# A nanobody against a Paramecium protein-disulfide reductase

The starting design was a 112-residue nanobody that the model could not place with confidence on its target, a protein-disulfide reductase from Paramecium (possibly just one domain of it). The structures and binding effects described here may be plausible, but all were computed and none measured.

Target sequence: MDNNFFGDTFVNKNGPCKIKLSDMKVIVLYFCASWCPPCVNFTPTLVEFYNDVNLETKQLEIIWVSQEESESQFKKYLEEMPWPAIPHNDKRIQQLVDKYEIKGIPTVTVLRKNGDVAKKNGKQDILKEGEGAYNLWEQLVNSE

Starting nanobody: EVQLVESGGGLVQAGGSLRLSCVASGITISDYAMAWYRQPPGNERDWVATIAIRYTLYADSVKGRFTVSRDNAKNTLYLQMNSLEPEDTATYYCWDFEDEIWGQGTLVTVSS

Predicted complex (target, then binder):
């Protein structure tokens, strides 16, 4: 996936950052907000999964597509995340919600290299299979 | 100063209905996510429902029975509770995610 597929403006808990998607085997969009307790309960599990999958070689990238309703909520919750986010109030947030037809949160959308959906919501894969969810997703994104 | 005042609690028979209100001052509730939580006797606070700009979310234990809503003209958050069960007995609180404040709570007792 081209590094600029989602644009070029991103932040992480350390400030503005660049993302490198072209070397990633699996790309995931994470739709969540801190006002959603199921999200708050799930995010630590996703952090553990992300760190475990990337332990030896970084192969999975997650981009947070925030549903926060203020800059202060966004900045606070970003501290809990090891992955980049689209900045708060960026028009790409609503564009991605519309494009991928997001109806609820938390949603873990797994993408093919061309930006098509490989798995609409991978949350249950992680809960059922742990790290094995990554292997399932890698097979899905490589199948055409 | 932001304040949240819950009301509408009371004693109700199992199977009955009750509507809780949370009147807010010092904040415009339509601009931010708001929630209902409940604290059963001797237990921790549990999430019940959230109303946000694009989403309404419910805990599994209340889904289909409870409805959260808001009246922007009255700056009031509501929780409509139907098909009440004894397990719904708790002090109910509204929560403001932006200012991170609680109301004082309103007690709901559901008798069998």
């Amino acid at each position: 996936m081209d590094n600029n597929f989602f644009g070029d403006t991103f932040v992480n808990k350390n400030g503005p950052c660049k993302i490198k998607l072209s070397d990633m085997k699996v790309i995931v969009l994470y739709f969540c907000a801190s006002w959603c307790p199921p999200c708050v309960n799930f995010t630590p599990t996703l952090v553990e999964f992300y760190n475990d999958v990337n332990l030896e070689t970084k192969q999975l990238e997650i981009i947070w597509v925030s549903q926060e309703e203020s800059e202060s909520q966004f900045k606070k919750y970003l501290e809990e995340m090891p992955w980049p986010a689209i900045p708060h109030n960026d028009k790409r947030i609503q564009q991605l919600v519309d494009k991928y037809e997001i109806k609820g949160i938390p949603t873990v959308t797994v993408l093919r290299k061309n930006g098509d959906v490989a798995k609409k919501n991978g949350k249950q894969d992680i809960l059922k299979e742990g790290e094995g969810a990554y292997n399932l997703w890698e097979q899905l994104v490589n199948s055409e | 100063e932001v304040q949240l005042v819950e009301s509408g609690g009371g004693l109700v028979q199992a199977g009955g209905s009750l509507r809780l209100s949370c009147v807010a001052s010092g904040i415009t509730i339509s601009d931010y996510a708001m929630a209902w939580y409940r604290q059963p006797p001797g237990n921790e606070r549990d999430w019940v429902a959230t109303i946000a700009i694009r989403y309404t979310l419910y805990a599994d234990s209340v889904k289909g029975r409870f409805t959260v809503s808001r009246d922007n003209a009255k700056n009031t958050l509501y929780l409509q509770m139907n098909s009440l069960e004894p397990e719904d007995t708790a002090t109910y609180y509204c929560w403001d995610f932006e200012d991170e404040i609680w109301g004082q709570g309103t007690l709901v007792t559901v008798s069998s």

Residues are numbered sequentially along each chain, without an antibody numbering scheme. Each mutant was built on the running best and compared with it. All changes were in the nanobody's binding loops, CDR1, CDR2 and CDR3.

## Around the tip of CDR2

The first mutant combined tyrosine 55 to phenylalanine in CDR2 with glutamate 100 to arginine in CDR3. With no reliable starting pose, neither old residue had identifiable contacts. Predicted affinity rose, and the double mutant became the running best. Phe55 lay against the target's Trp35, Gln67 and the loop of Ile102, Lys103, Gly104 and Ile105, while Arg100 sat near the target's Lys76, another positive charge. Dropping a hydroxyl may have suited this largely nonpolar patch, but neither change can be credited alone.

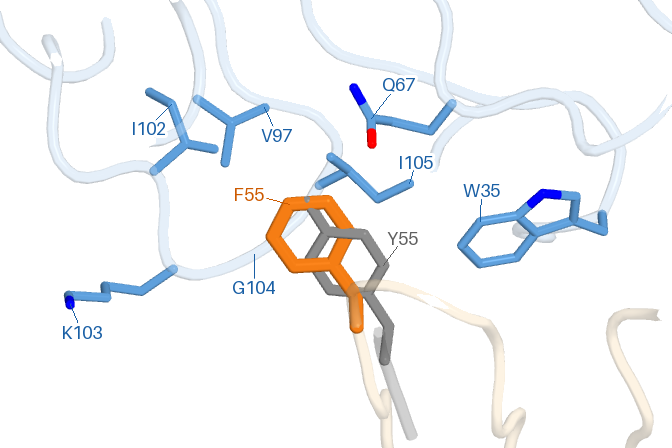
Tyrosine 55 to phenylalanine near target Trp35, Gln67 and Ile102 to Ile105, with the old side chain gray, the new one orange and target residues blue. Throughout, dashed lines are the polar contacts of just the one model drawn; the text counts only contacts that most of the models share.

Phenylalanine 55 to isoleucine replaced the ring touching Trp35, Gln67 and that loop with a branched hydrocarbon. The result was a large predicted loss. The nanobody no longer docked convincingly, suggesting that hydrophobicity alone was not enough here.

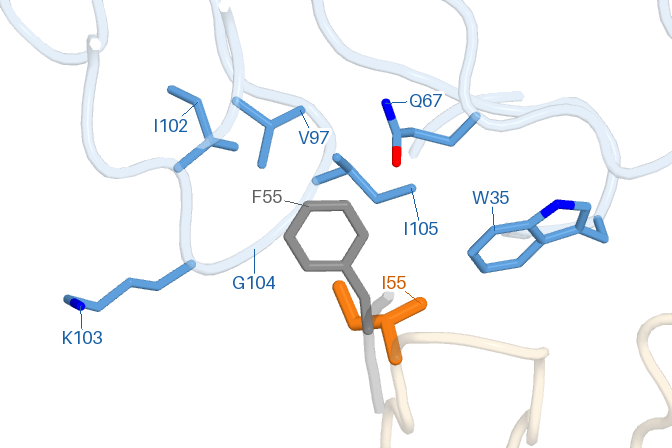
Phenylalanine 55 to isoleucine, beside target Trp35, Gln67 and Ile102 to Ile105.

Phenylalanine 55 to glutamine offered the same patch a flexible amide. By the model, this mutant was far less likely to bind. Its placement was uncertain, and an amide probably made a poor substitute for a broad nonpolar face.

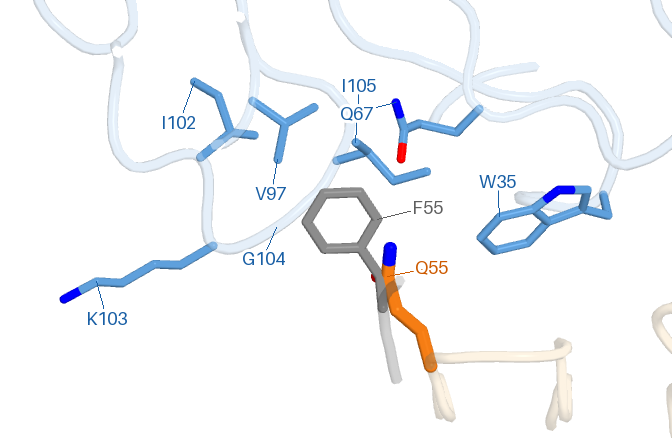
Phenylalanine 55 to glutamine, with target Trp35, Gln67 and Ile102 to Ile105.

Next, phenylalanine 55 to aspartate put a short acid where the ring had met the loop. Predicted affinity fell sharply, and no dependable pose remained. Pulling a carboxylate out of water is costly, and the target's nearby Lys103 apparently did not compensate.

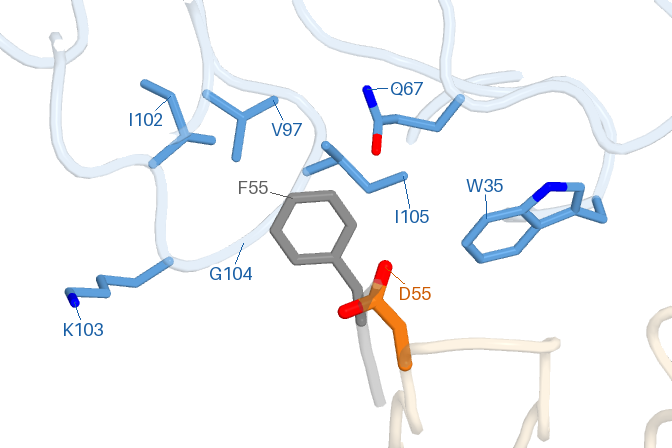
Phenylalanine 55 to aspartate, near target Gln67 and Ile102 to Ile105.

Phenylalanine 55 to leucine kept a nonpolar side chain at those contacts, branching at the same carbon as the ring. This was expected to reduce affinity greatly. The model found no settled arrangement, perhaps because leucine was too small and not flat enough to span the patch.

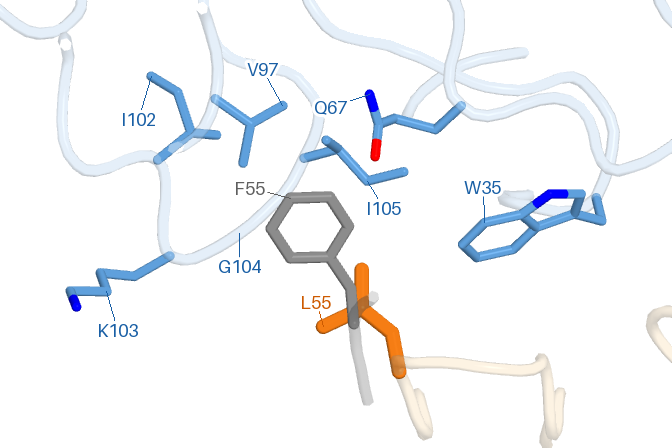
Phenylalanine 55 to leucine, facing target Trp35, Gln67 and Ile102 to Ile105.

One position earlier, arginine 54 to leucine replaced a residue that hydrogen-bonded to the target's Gln67 and Gln94 and rested against Gln94 and Val97. A large predicted loss followed, and the pose became unreliable. Leucine's side chain cannot donate hydrogen bonds, so the links to both glutamines were probably missed. Phe55 and Arg54 stayed in the running best.

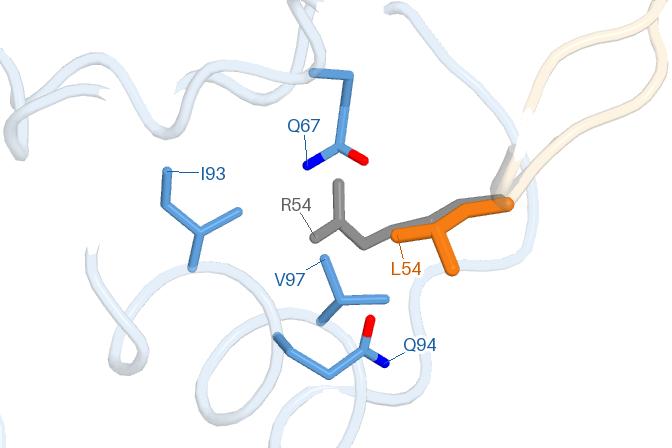
Arginine 54 to leucine, with target Gln67, Ile93, Gln94 and Val97.

## The CDR3 edge and the center of CDR2

In CDR3, phenylalanine 97 to asparagine altered a residue lying against the target's Trp35. The change was expected to enhance affinity and was carried forward. Asn97 still touched Trp35 and hydrogen-bonded to the target's Gln73 through both backbone and side chain, while the nanobody's Arg100 was no longer close to Lys76. Either the new bonds or the eased repulsion could have helped in this setting.

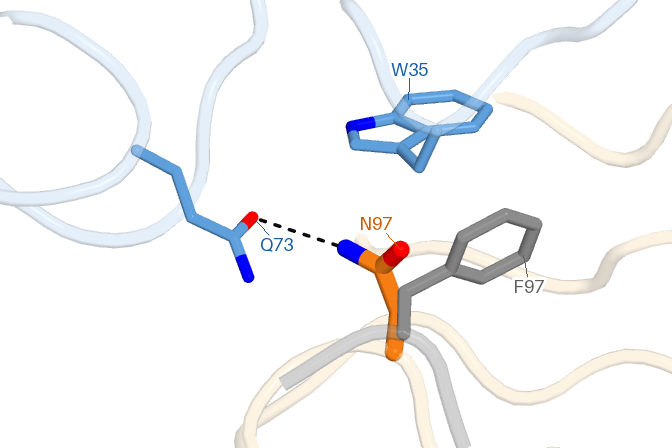
Phenylalanine 97 to asparagine, with target Trp35 and Gln73.

Arginine 54 to tyrosine put an aromatic ring in place of the side chain bonded to Gln67 and Gln94. Predicted affinity dropped steeply, leaving no trustworthy pose. Tyrosine can hydrogen-bond, but its single hydroxyl on a rigid ring probably could not bridge two glutamines as arginine had.

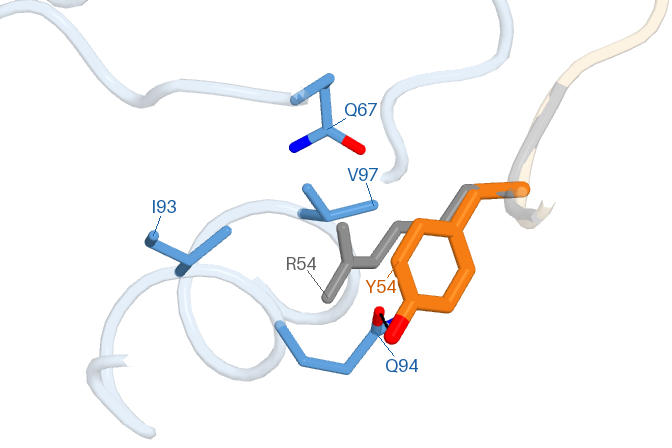
Arginine 54 to tyrosine, near target Gln67, Ile93, Gln94 and Val97.

Phenylalanine 55, now touching Gln67 and Ile102 to Ile105, was changed to histidine. The model judged this mutant much less likely to bind and could not position it reliably. Histidine is flat and aromatic too, so its smaller size or greater polarity was the likely problem.

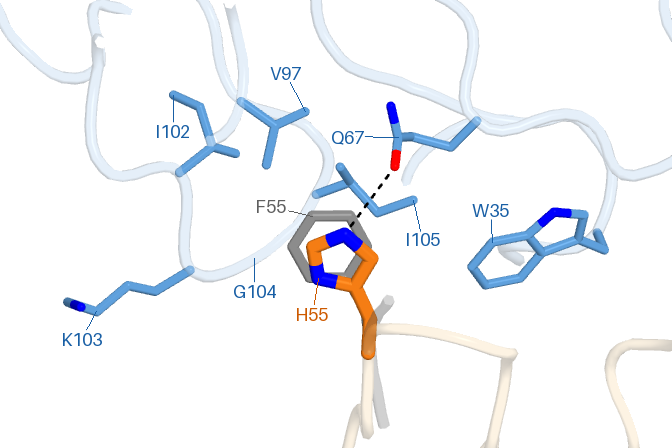
Phenylalanine 55 to histidine, beside target Gln67 and Ile102 to Ile105.

## CDR1 and the surface around the target's Trp35

Aspartate 31 to glutamine changed a CDR1 residue that only grazed the target's Glu69. Predicted affinity held about level, and the change was not kept. Gln31 made no lasting contact, so the position was probably too peripheral for its charge to matter.

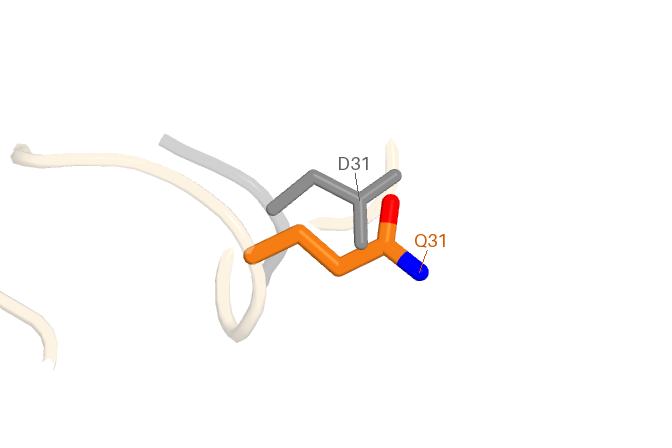
Aspartate 31 to glutamine, with no target residue near enough to be drawn.

Leucine 57 to valine shortened a CDR2 side chain resting on the target's Trp35 and Cys36. This brought a predicted gain and gave a new running best. Val57 kept the contact with Cys36 but not Trp35. The contacts do not explain the gain, though a smaller residue may have let the surfaces settle together.

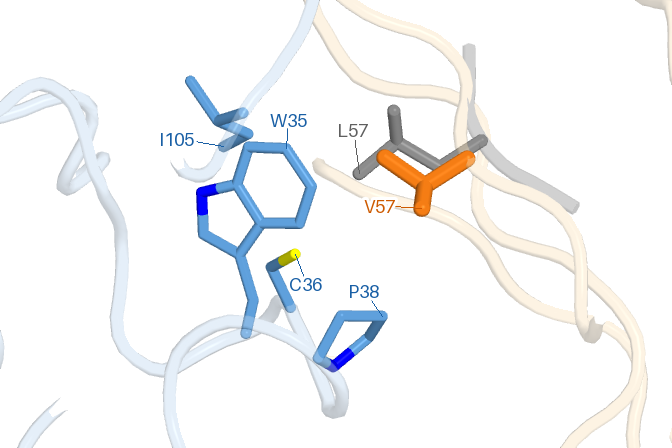
Leucine 57 to valine, with target Trp35, Cys36, Pro38 and Ile105.

Back in CDR1, tyrosine 32 to tryptophan enlarged a ring that brushed Glu69. Affinity was expected to stay much the same, so Tyr32 remained. Trp32 pressed more fully against Glu69, but extra aromatic surface on a charged residue apparently offered little.

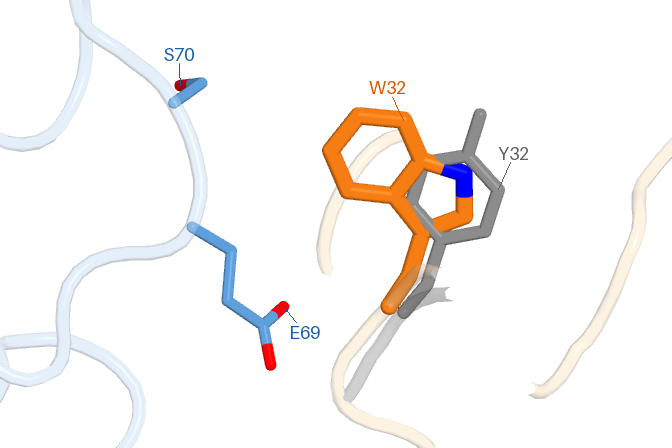
Tyrosine 32 to tryptophan, near target Glu69 and Ser70.

Another mutant paired serine 30 to glycine with asparagine 97 to phenylalanine, a reversion. Ser30 had no stable contact, and Asn97 by now met Trp35 and Gln73 only lightly. There was no clear predicted gain or loss, and neither change was kept. Gly30 stayed clear of the target. Phe97 and Val57 lay against Trp35, and the nanobody's Thr50 hydrogen-bonded to that residue's backbone, while its Glu98 lost a bond to Gln73. These shifts may have offset one another, and Asn97's advantage may have depended on its neighbors.

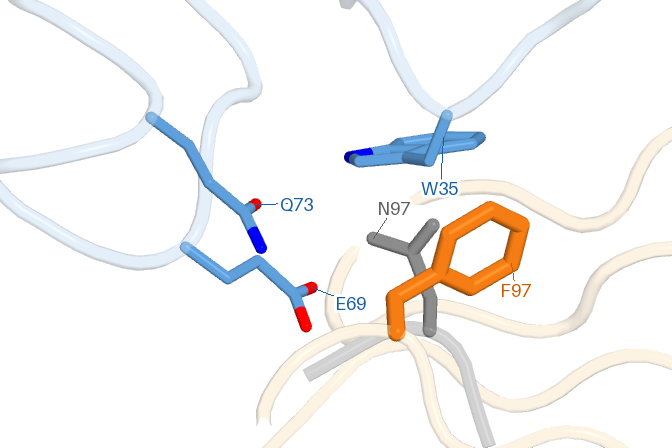
Asparagine 97 to phenylalanine, with target Trp35, Glu69 and Gln73.

## CDR2 and the surface around the target's Gln67

Phenylalanine 55 to tryptophan enlarged the ring that, in the running best, touched the target's Gln67, Val97 and Ile102 to Ile105. Predicted affinity fell. Trp55 retained all those partners, reached Trp35 and hydrogen-bonded to Gln67, so the contacts do not account for the loss. The bulkier ring may have fitted less comfortably.

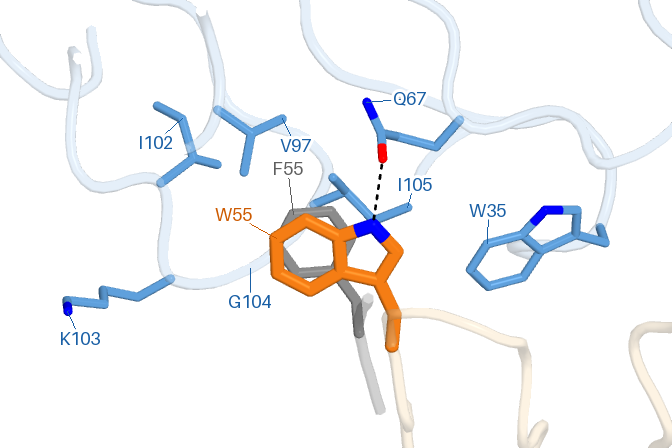
Tryptophan in place of phenylalanine 55, with target Trp35, Gln67, Val97 and Ile102 to Ile105.

Phenylalanine 55 to glutamate presented those same partners with an acid longer than aspartate. The predicted loss was large, and the docking became uncertain. Extra reach evidently did not make a charge suitable for this patch.

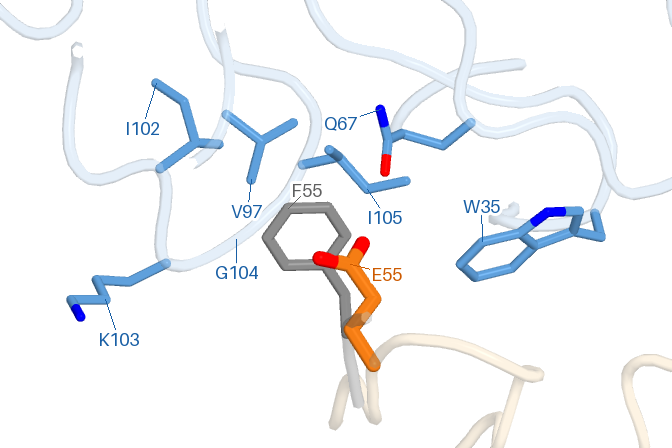
Phenylalanine 55 to glutamate, near target Gln67, Val97 and Ile102 to Ile105.

Phenylalanine 55 to isoleucine was then repeated, replacing the ring on that patch in a design that now carried Asn97 and Val57. It was expected to reduce affinity severely, and Phe55 stayed. This time a pose survived, in which Ile55 reached only Gln67 and Gly104. The nanobody's Arg54 lost its bond to Gln67, and Val57 shifted from Cys36 to Trp35. The ring probably both covered the patch and held its neighbors in place.

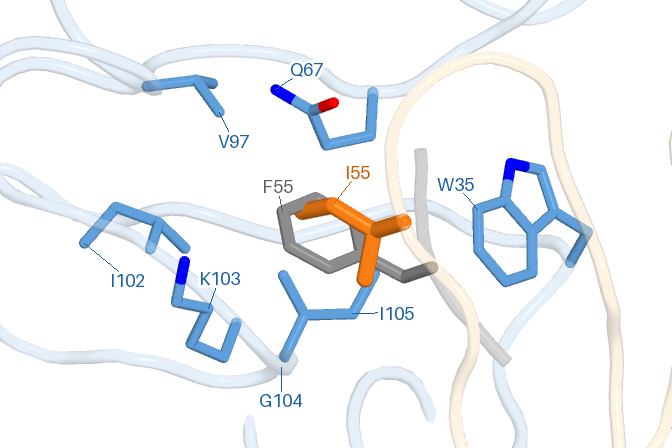
Phenylalanine 55 to isoleucine, with target Gln67, Val97 and Ile102 to Ile105.

Isoleucine 53 to serine changed a CDR2 residue with no consistent target contact. Predicted affinity rose sharply, and this mutant became the running best. Ser53 hydrogen-bonded to the target's Glu69 through both backbone and hydroxyl. The nanobody's Ala52 also met Glu69, Val57 regained Trp35, and Glu98 switched its bond from the target's Gln73 to Ser72, while Ala33 lost a backbone bond to Glu69. A small hydrogen-bond donor probably suited the carboxylate far better than a bulky hydrocarbon had.

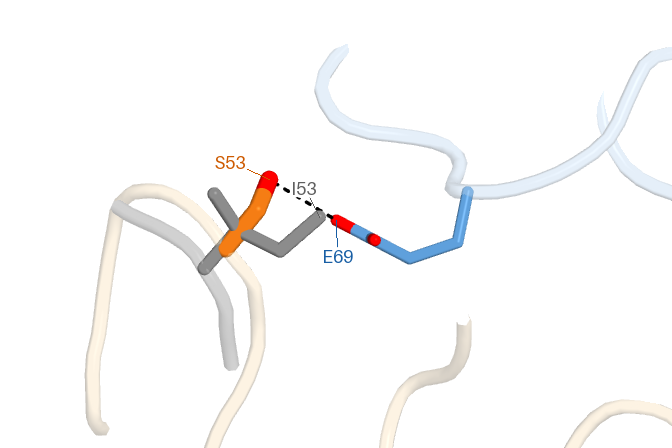
Isoleucine 53 to serine, beside target Glu69.

## The assembled interface

That mutant was the overall best, carrying Ser53, Phe55, Val57, Asn97 and Arg100. By the model, it was far more likely to bind than the starting design, and its interface was predicted with confidence.

Final nanobody: EVQLVESGGGLVQAGGSLRLSCVASGITISDYAMAWYRQPPGNERDWVATIASRFTVYADSVKGRFTVSRDNAKNTLYLQMNSLEPEDTATYYCWDNEDRIWGQGTLVTVSS

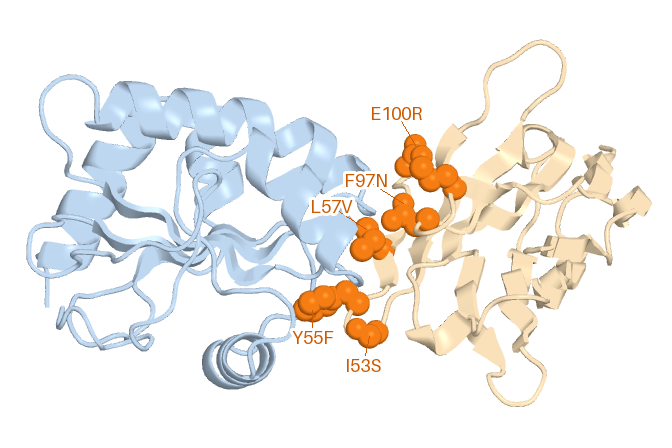
The whole complex, with the target pale blue, the nanobody pale orange and side chains that differ from the start as orange spheres.

The predictions favored an interface built on three consecutive CDR2 residues. Position 53 did best with a small hydrogen-bond donor for the target's Glu69. Position 54 favored arginine, bridging the target's Gln67 and Gln94, over leucine or tyrosine. Position 55 called for phenylalanine's flat, nonpolar ring against Gln67 and Ile102 to Ile105. Aliphatic, polar and acidic replacements there brought large predicted losses, and tryptophan a smaller one.

Around this core, the target's Trp35 was enclosed by the nanobody's Ala33, Thr50, Ala52, Val57 and Asn97, with valine preferred to leucine at 57 and a less certain preference for asparagine at 97. The nanobody's framework Trp47 covered the target's Pro37 and Pro38, and its Glu98 hydrogen-bonded to Ser70 and Ser72, though neither position was varied. Arg100 again lay near the target's Lys76 and was never tested alone, so its value remained unknown, and the CDR1 changes made little difference. Above all, the predictions favored keeping Arg54 and Phe55, pairing Glu69 with a small polar residue, and avoiding bulk added merely to make more contact.